# Fitting a nanobody to an acidic helix and a neighbouring strand

This site poses a mixed chemical problem: a helix lined with acidic side chains lies beside a strand offering backbone hydrogen bonds, a lysine and nonpolar surface. The target is a sugar phosphate isomerase/epimerase from Corynebacterium, possibly just one domain of it, and the binder is a nanobody. All structures and binding effects here are evaluated by computer, not measured.

Target sequence: MNIILSGTFTTRQDFFTLLGRAVWGVERSAPTNLDGMVDLIRESGLSSITVTGSWQVDTLDSERIEEVCDDLDVALKLNF

Starting nanobody: EVQLVESGGGLVQAGGSLRLSCVASGITYPLKNMAWYRQPPGNERDWVATISSDDPFYADSVKGRFTVSRDNAKNTLYLQMNSLEPEDTATYYCWDFLRRIWGQGTLVTVSS

Numbering runs sequentially along each chain, without an antibody numbering scheme. Every design mutates the incumbent, the best nanobody so far, and is compared with it.

## 1. Positions 33 and 98

What happens on changing asparagine 33 to proline and leucine 98 to aspartate? Asn33, in CDR1, hydrogen-bonds to the target backbone at Leu76 and Leu78, while Leu98, in CDR3, rests against the target's Ser62, Glu66 and Leu78.

Result: Predicted binding is weaker, and no reliable pose emerges. Proline cannot donate hydrogen bonds and aspartate brings negative charge toward an acidic helix, so either could be responsible.

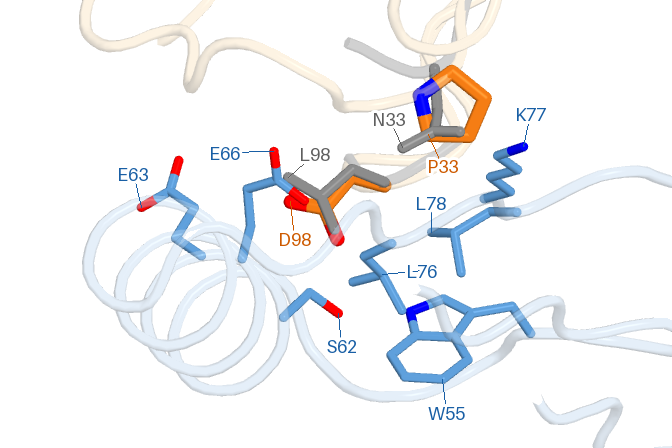
Asparagine 33 to proline and leucine 98 to aspartate, overlaid on the earlier pose near Glu66, Leu76 and Leu78, with old side chains gray, new ones orange and target residues blue. These views use one predicted model apiece and draw its polar contacts as dashes; only those that persist from model to model count as bonds in the text.

## 2. Positions 33 and 53

How does asparagine 33 to leucine fare alongside serine 53 to lysine? Asn33 bonds to the target strand, and Ser53, in CDR2, touches the target's Lys77.

Result: Predicted affinity falls, and the placement is uncertain. Leucine lacks a hydrogen-bonding side chain, and lysine may repel Lys77; their effects cannot be separated.

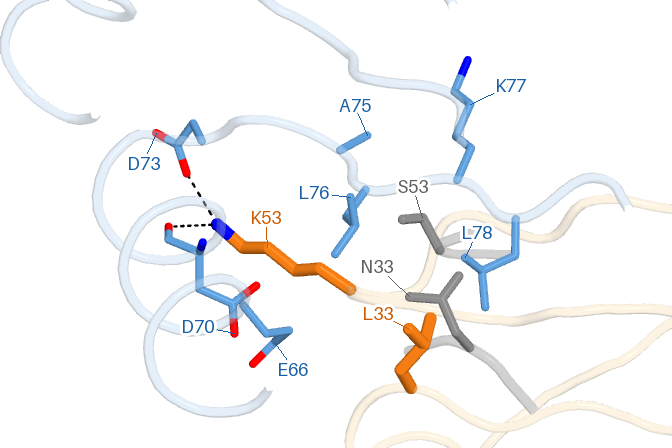
Asparagine 33 to leucine and serine 53 to lysine, with the target's Leu76, Lys77 and Leu78.

## 3. Position 33

What about asparagine 33 to aspartate alone? The original amide bonds to the target backbone at Leu76 and Leu78.

Result: The mutation is predicted to impair binding, leaving no dependable pose. Aspartate has nearly the same shape but lacks the amide NH2, suggesting that the strand needs a hydrogen-bond donor here, or tolerates a nearby charge poorly.

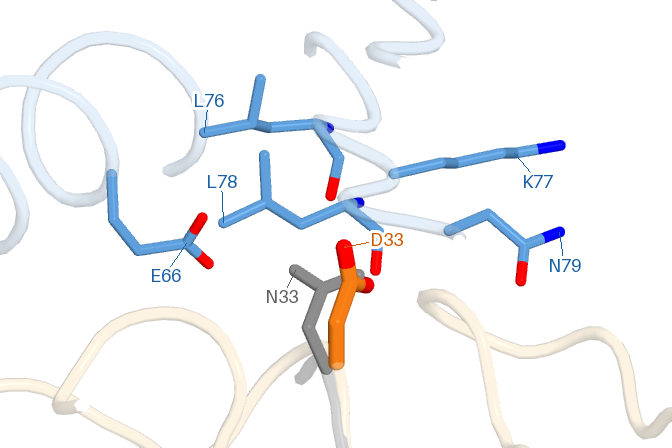
Asparagine 33 to aspartate, overlaid on the earlier pose beside the target's Leu76, Lys77 and Leu78.

## 4. Positions 29 and 33

What follows from tyrosine 29 to phenylalanine with asparagine 33 to glutamine? Tyr29, in CDR1, touches and hydrogen-bonds to the target's Glu67, while Asn33 holds the strand.

Result: Predicted affinity is lower, and the complex is not modelled with confidence. Phenylalanine drops the hydroxyl and glutamine pushes the amide farther out, either of which might cost a hydrogen bond.

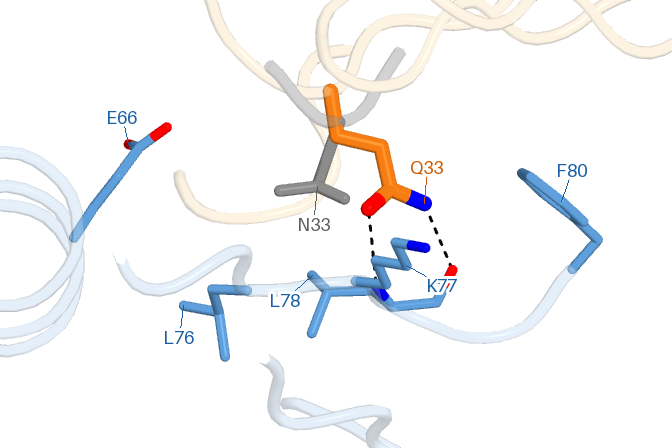
Asparagine 33 to glutamine, with the target's Leu76, Lys77 and Leu78.

## 5. Position 98

What does leucine 98 to threonine do? Leu98 spans the target's helix and strand, contacting Ser62, Glu66 and Leu78.

Result: Predicted binding weakens, with no settled pose. Threonine is shorter and more polar, so it probably fills this space less well.

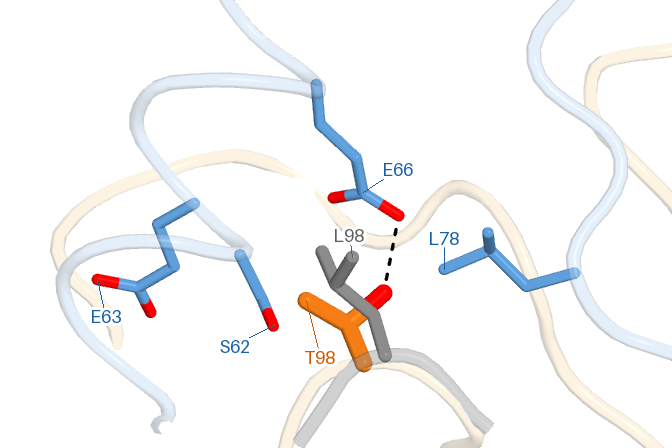
Leucine 98 to threonine, with the target's Ser62, Glu63, Glu66 and Leu78.

## 6. Positions 97 and 98

How do phenylalanine 97 to tyrosine and leucine 98 to lysine fare together? In CDR3, Phe97 meets the target's Phe80, and Leu98 lies between helix and strand.

Result: The pair is predicted to impair binding, and its docking is unclear. Lysine might seem suited to the nearby acids, but the aspartate and threonine designs also hint that position 98 prefers a nonpolar side chain. Tyrosine's share is unknown.

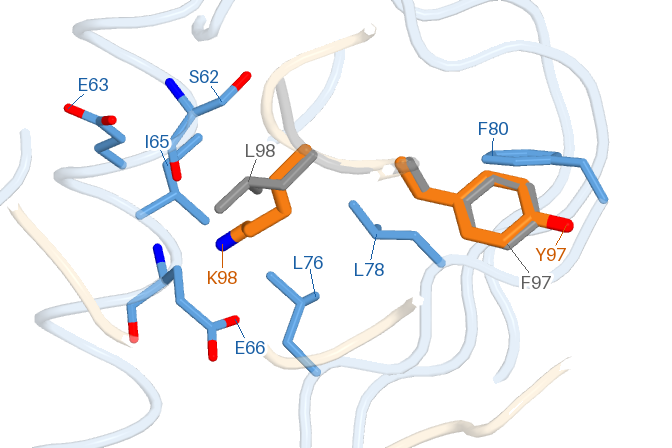
Phenylalanine 97 to tyrosine and leucine 98 to lysine, overlaid on the earlier pose near the target's Glu66, Leu78 and Phe80.

## 7. Position 52

What comes of serine 52 to asparagine? This CDR2 serine only grazes the target's Lys77 and Leu78.

Result: Predicted affinity falls, and no trustworthy pose is found. Such faint starting contacts do not explain the loss.

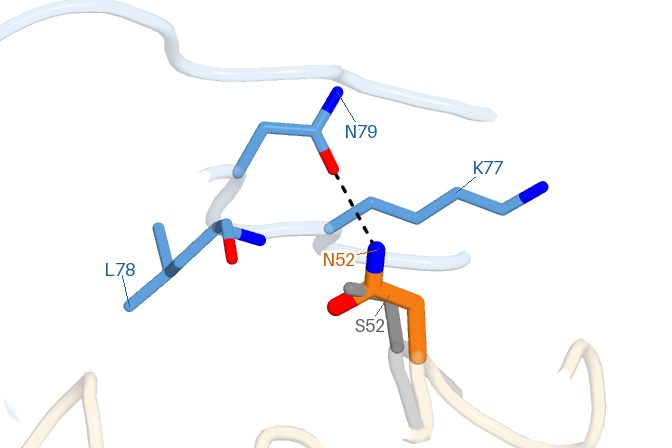
Serine 52 to asparagine, with the target's Lys77, Leu78 and Asn79.

## 8. Position 55

What is the effect of aspartate 55 to asparagine? The nanobody's Asp55, in CDR2, forms a salt bridge with the target's Lys77.

Result: Predicted binding is weaker, with the placement in doubt. Asparagine keeps the size but removes the charge, so the ion pair probably matters.

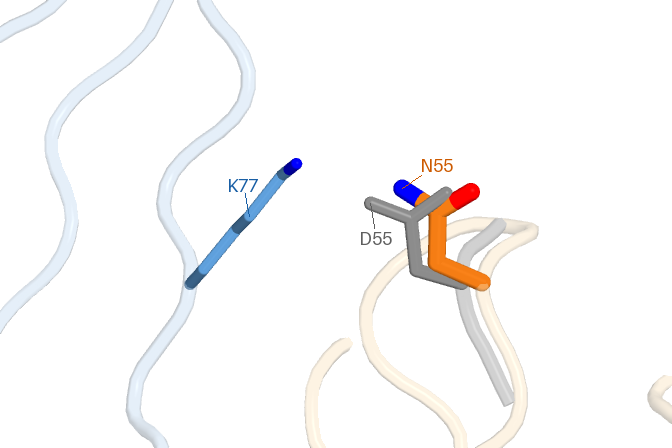
Aspartate 55 to asparagine, overlaid on the earlier pose beside the target's Lys77.

## 9. Position 55

And aspartate 55 to glutamate, at the same salt bridge with the target's Lys77?

Result: Predicted affinity is lower, without a convincing pose. The charge is retained, which suggests that the reach of the side chain matters too.

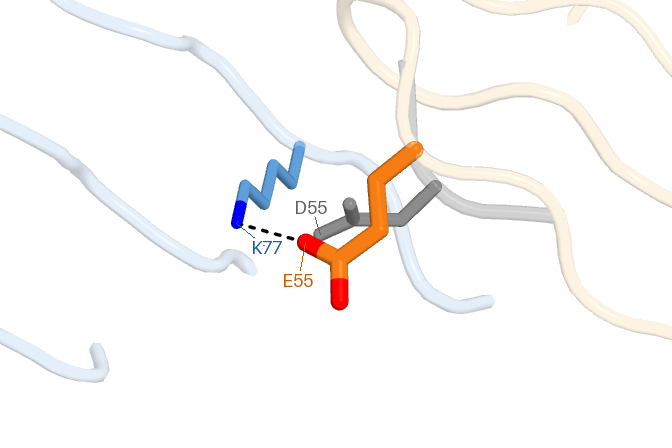
Aspartate 55 to glutamate, with the target's Lys77.

## 10. Position 29

What happens with tyrosine 29 to arginine? Tyr29 lies against the target helix, hydrogen-bonded to Glu67.

Result: Predicted binding is far stronger, and this design becomes the incumbent. Arg29 lies along the target's Glu67 and Asp70 and forms salt bridges with them and with Asp71. Its long side chain and broad, positive tip likely suit this cluster of acids better than a neutral hydroxyl does.

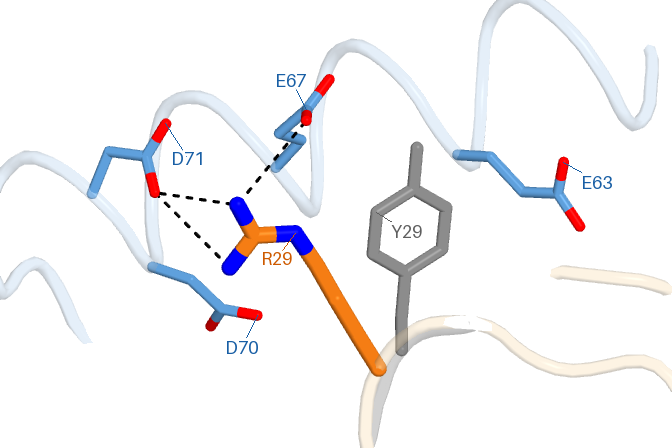
Tyrosine 29 to arginine, with the target's Glu67, Asp70 and Asp71.

## 11. Position 55

With Arg29 in place, how does aspartate 55 to asparagine fare? Asp55 still pairs with the target's Lys77.

Result: Predicted affinity falls sharply, and the pose becomes unreliable. The new salt bridges on the helix apparently cannot stand in for the one on the strand.

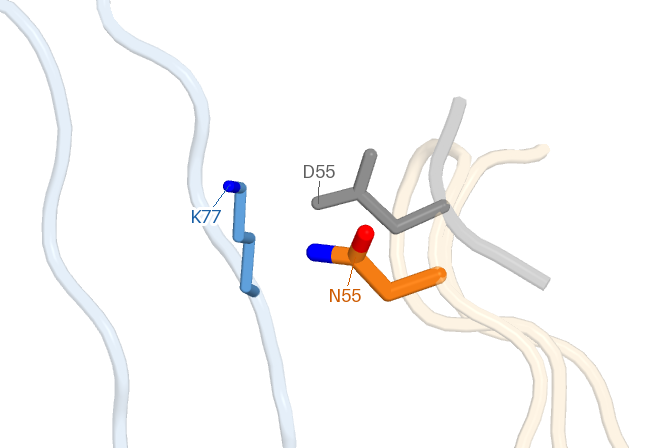
Aspartate 55 to asparagine, beside the target's Lys77.

## 12. Positions 29 and 53

What about arginine 29 to glutamine with serine 53 to asparagine? Arg29 engages the target's acid cluster, while Ser53 touches Lys77 and, in this incumbent, hydrogen-bonds to the Leu76 backbone.

Result: Predicted binding is much weaker. Gln29 still touches the target's Glu67 and Asp70 but makes no salt bridges. Asn53 contacts Ala75 and Lys77 without the backbone bond. The lost charge is a likely cause, though both mutations remove interactions.

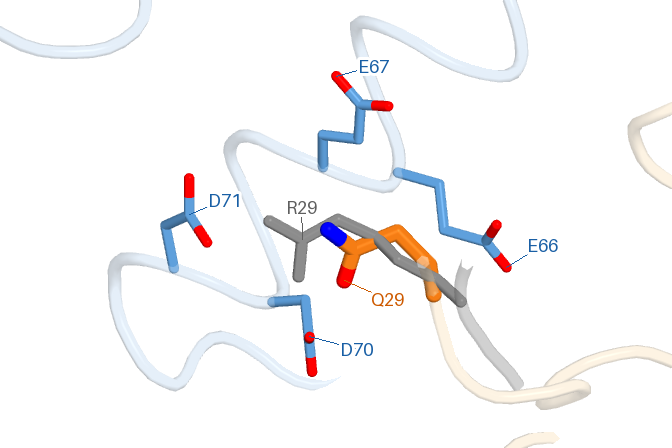
Arginine 29 to glutamine, with the target's Glu67, Asp70 and Asp71.

## 13. Positions 53 and 100

What follows from serine 53 to threonine and arginine 100 to tyrosine? Ser53 bonds to the target strand. Arg100, in CDR3, leans on the target's loop residue Gln56 and hydrogen-bonds to its backbone.

Result: The pair is predicted to impair binding severely, and no credible pose remains. Threonine's branch or tyrosine's rigid ring could disturb a backbone bond, but neither is tested alone.

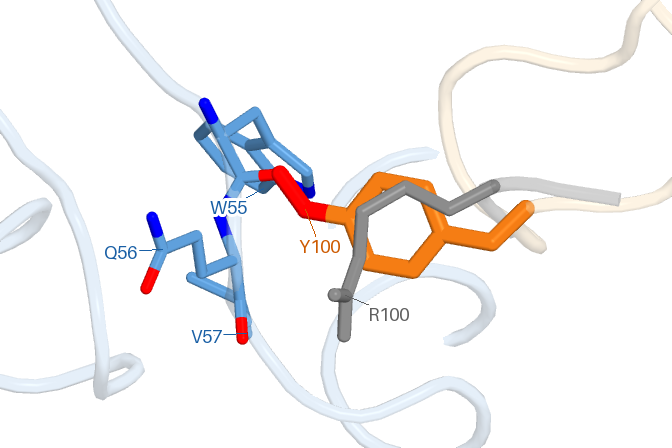
Arginine 100 to tyrosine, with the target's Trp55, Gln56 and Val57.

## 14. Position 100

What does arginine 100 to glutamine do by itself, at that same contact with the target's Gln56?

Result: Predicted affinity is lower. Gln100 still touches Gln56 and bonds to the backbone of the target's Trp55 instead, while the nanobody's Thr50 gains contact with Phe80. These contacts do not explain the decline, though positive charge may be generally useful against this acidic target.

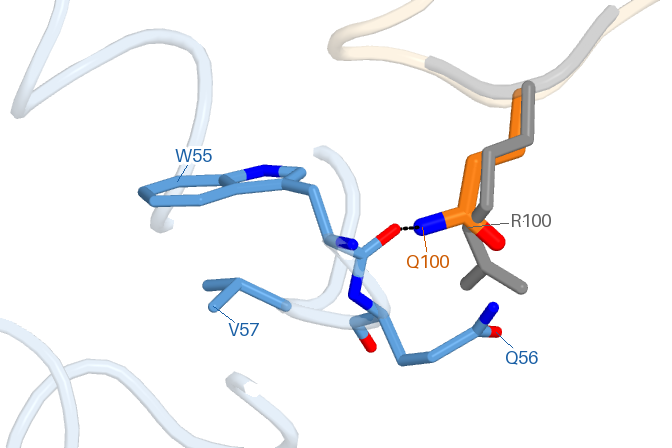
Arginine 100 to glutamine, with the target's Trp55, Gln56 and Val57.

## 15. Position 52

How does serine 52 to phenylalanine fare? In this incumbent, Ser52 touches the target's Lys77 and hydrogen-bonds to the Leu78 backbone.

Result: Predicted affinity drops steeply, with no well-defined pose. Phenylalanine removes the hydroxyl and adds a ring, which may unsettle the fit against the strand.

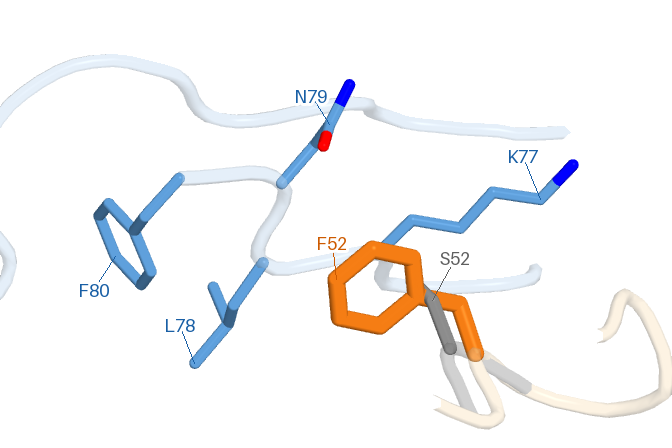
Serine 52 to phenylalanine, with the target's Lys77, Leu78, Asn79 and Phe80.

## 16. Position 53

What comes of serine 53 to tyrosine? Ser53 sits against the target's Lys77 and bonds to the Leu76 backbone.

Result: The mutation is predicted to improve binding and joins Arg29 in the incumbent. Tyr53 keeps a hydrogen bond to Leu76 and spreads over Ala75, Leu76 and Lys77. The nanobody's Asn33 gains contact with Lys77, although Ser52 loses its backbone bond and Leu98 a contact with Leu76. Broader coverage of the strand probably outweighs those losses.

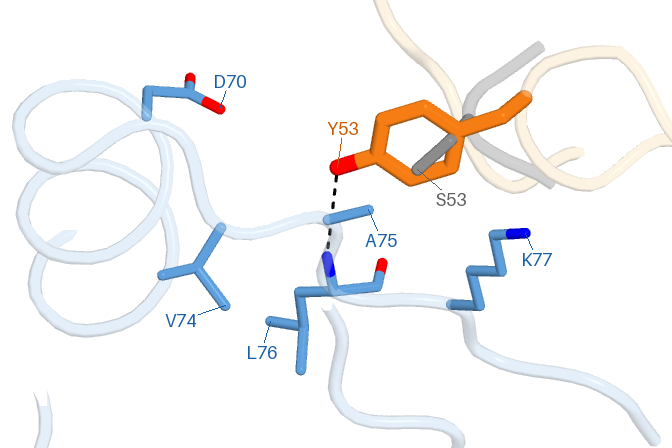
Serine 53 to tyrosine, with the target's Ala75, Leu76 and Lys77.

## 17. Positions 29 and 52

What happens with arginine 29 to serine and serine 52 to tyrosine? Arg29 bridges to the target's Glu67, Asp70 and Asp71, while Ser52 now just skims Lys77 and Leu78.

Result: Predicted binding is far weaker. Ser29 only hydrogen-bonds to the target's Glu66. Tyr52 contacts Lys77 and Leu78 and bonds to the backbone of Leu78 and Asn79, so a ring can fit here, though the nanobody's Phe97 shifts from Phe80 to Asn79. Losing the salt bridges is the likelier cause, but is not isolated.

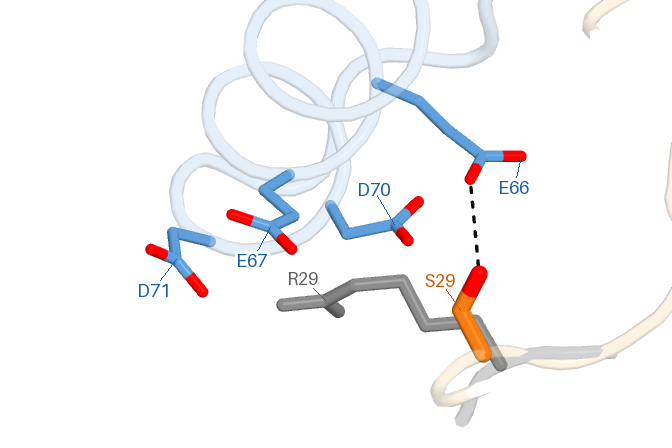
Arginine 29 to serine, with the target's Glu66, Glu67, Asp70 and Asp71.

## 18. Positions 56 and 57

What is the effect of proline 56 to isoleucine with phenylalanine 57 to lysine? In CDR2, Pro56 has no lasting target contact, and Phe57 merely brushes the target's Asn79.

Result: Predicted affinity rises, and both mutations enter the incumbent. Ile56 makes no consistent contact, but Lys57 meets the target's Phe80, as the nanobody's Ser52 and Asp55 now do. Phe97 trades Phe80 for Asn79, and Leu98 loses a contact with the target's Trp55. CDR2 may be settling around the Phe80 ring, though neither mutation can be credited alone.

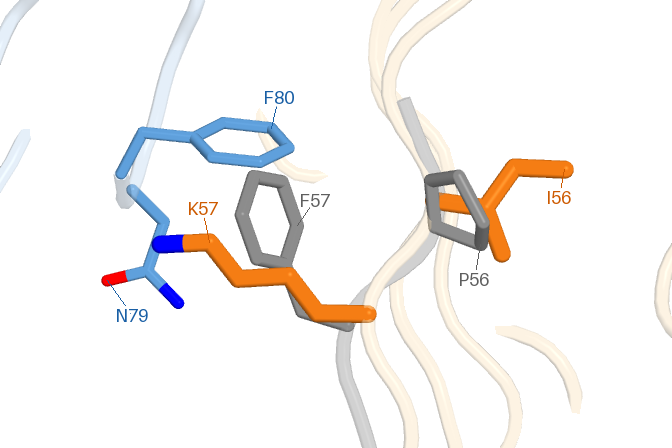
Proline 56 to isoleucine and phenylalanine 57 to lysine, with the target's Asn79 and Phe80.

## The overall best design

Design 18 is the best, carrying Arg29, Tyr53, Ile56 and Lys57. Its predicted binding is far stronger than the starting nanobody's, and its interface is modelled with confidence.

Final nanobody: EVQLVESGGGLVQAGGSLRLSCVASGITRPLKNMAWYRQPPGNERDWVATISYDDIKYADSVKGRFTVSRDNAKNTLYLQMNSLEPEDTATYYCWDFLRRIWGQGTLVTVSS

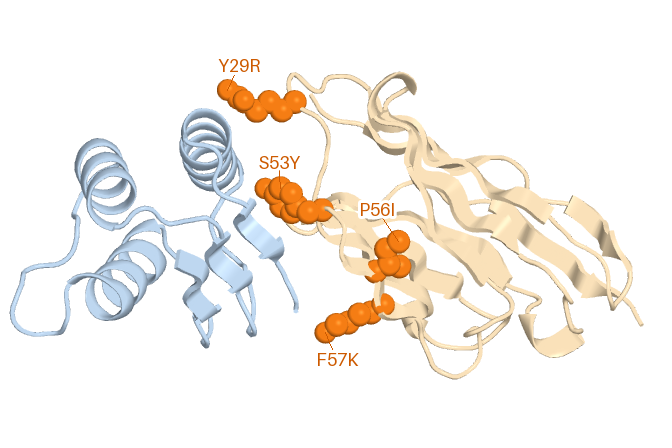
The whole final complex, with the target pale blue, the nanobody pale orange and side chains that differ from the start as orange spheres.

## What this target wants from a binder

Along the target helix, the predictions favor positive side chains, above all arginine 29 facing Glu67, Asp70 and Asp71. The nanobody's Lys32 pairs with Asp70 and its Arg99 with Glu63 and Glu66, though neither is varied here. Arginine is also preferred to glutamine at 100, beside the target's Gln56.

Along the strand, they favor asparagine 33 for backbone hydrogen bonds, tyrosine 53 to cover Ala75 through Lys77, and aspartate 55 opposite Lys77. Nonpolar leucine 98 suits the space between helix and strand. Near the target's Phe80, they favor keeping serine 52 and adding isoleucine 56 and lysine 57 as a pair.

The predictions argue against giving up the charge at 29 or 100, neutralizing or lengthening the acid at 55, making 98 polar, or replacing Asn33, even with a close chemical relative.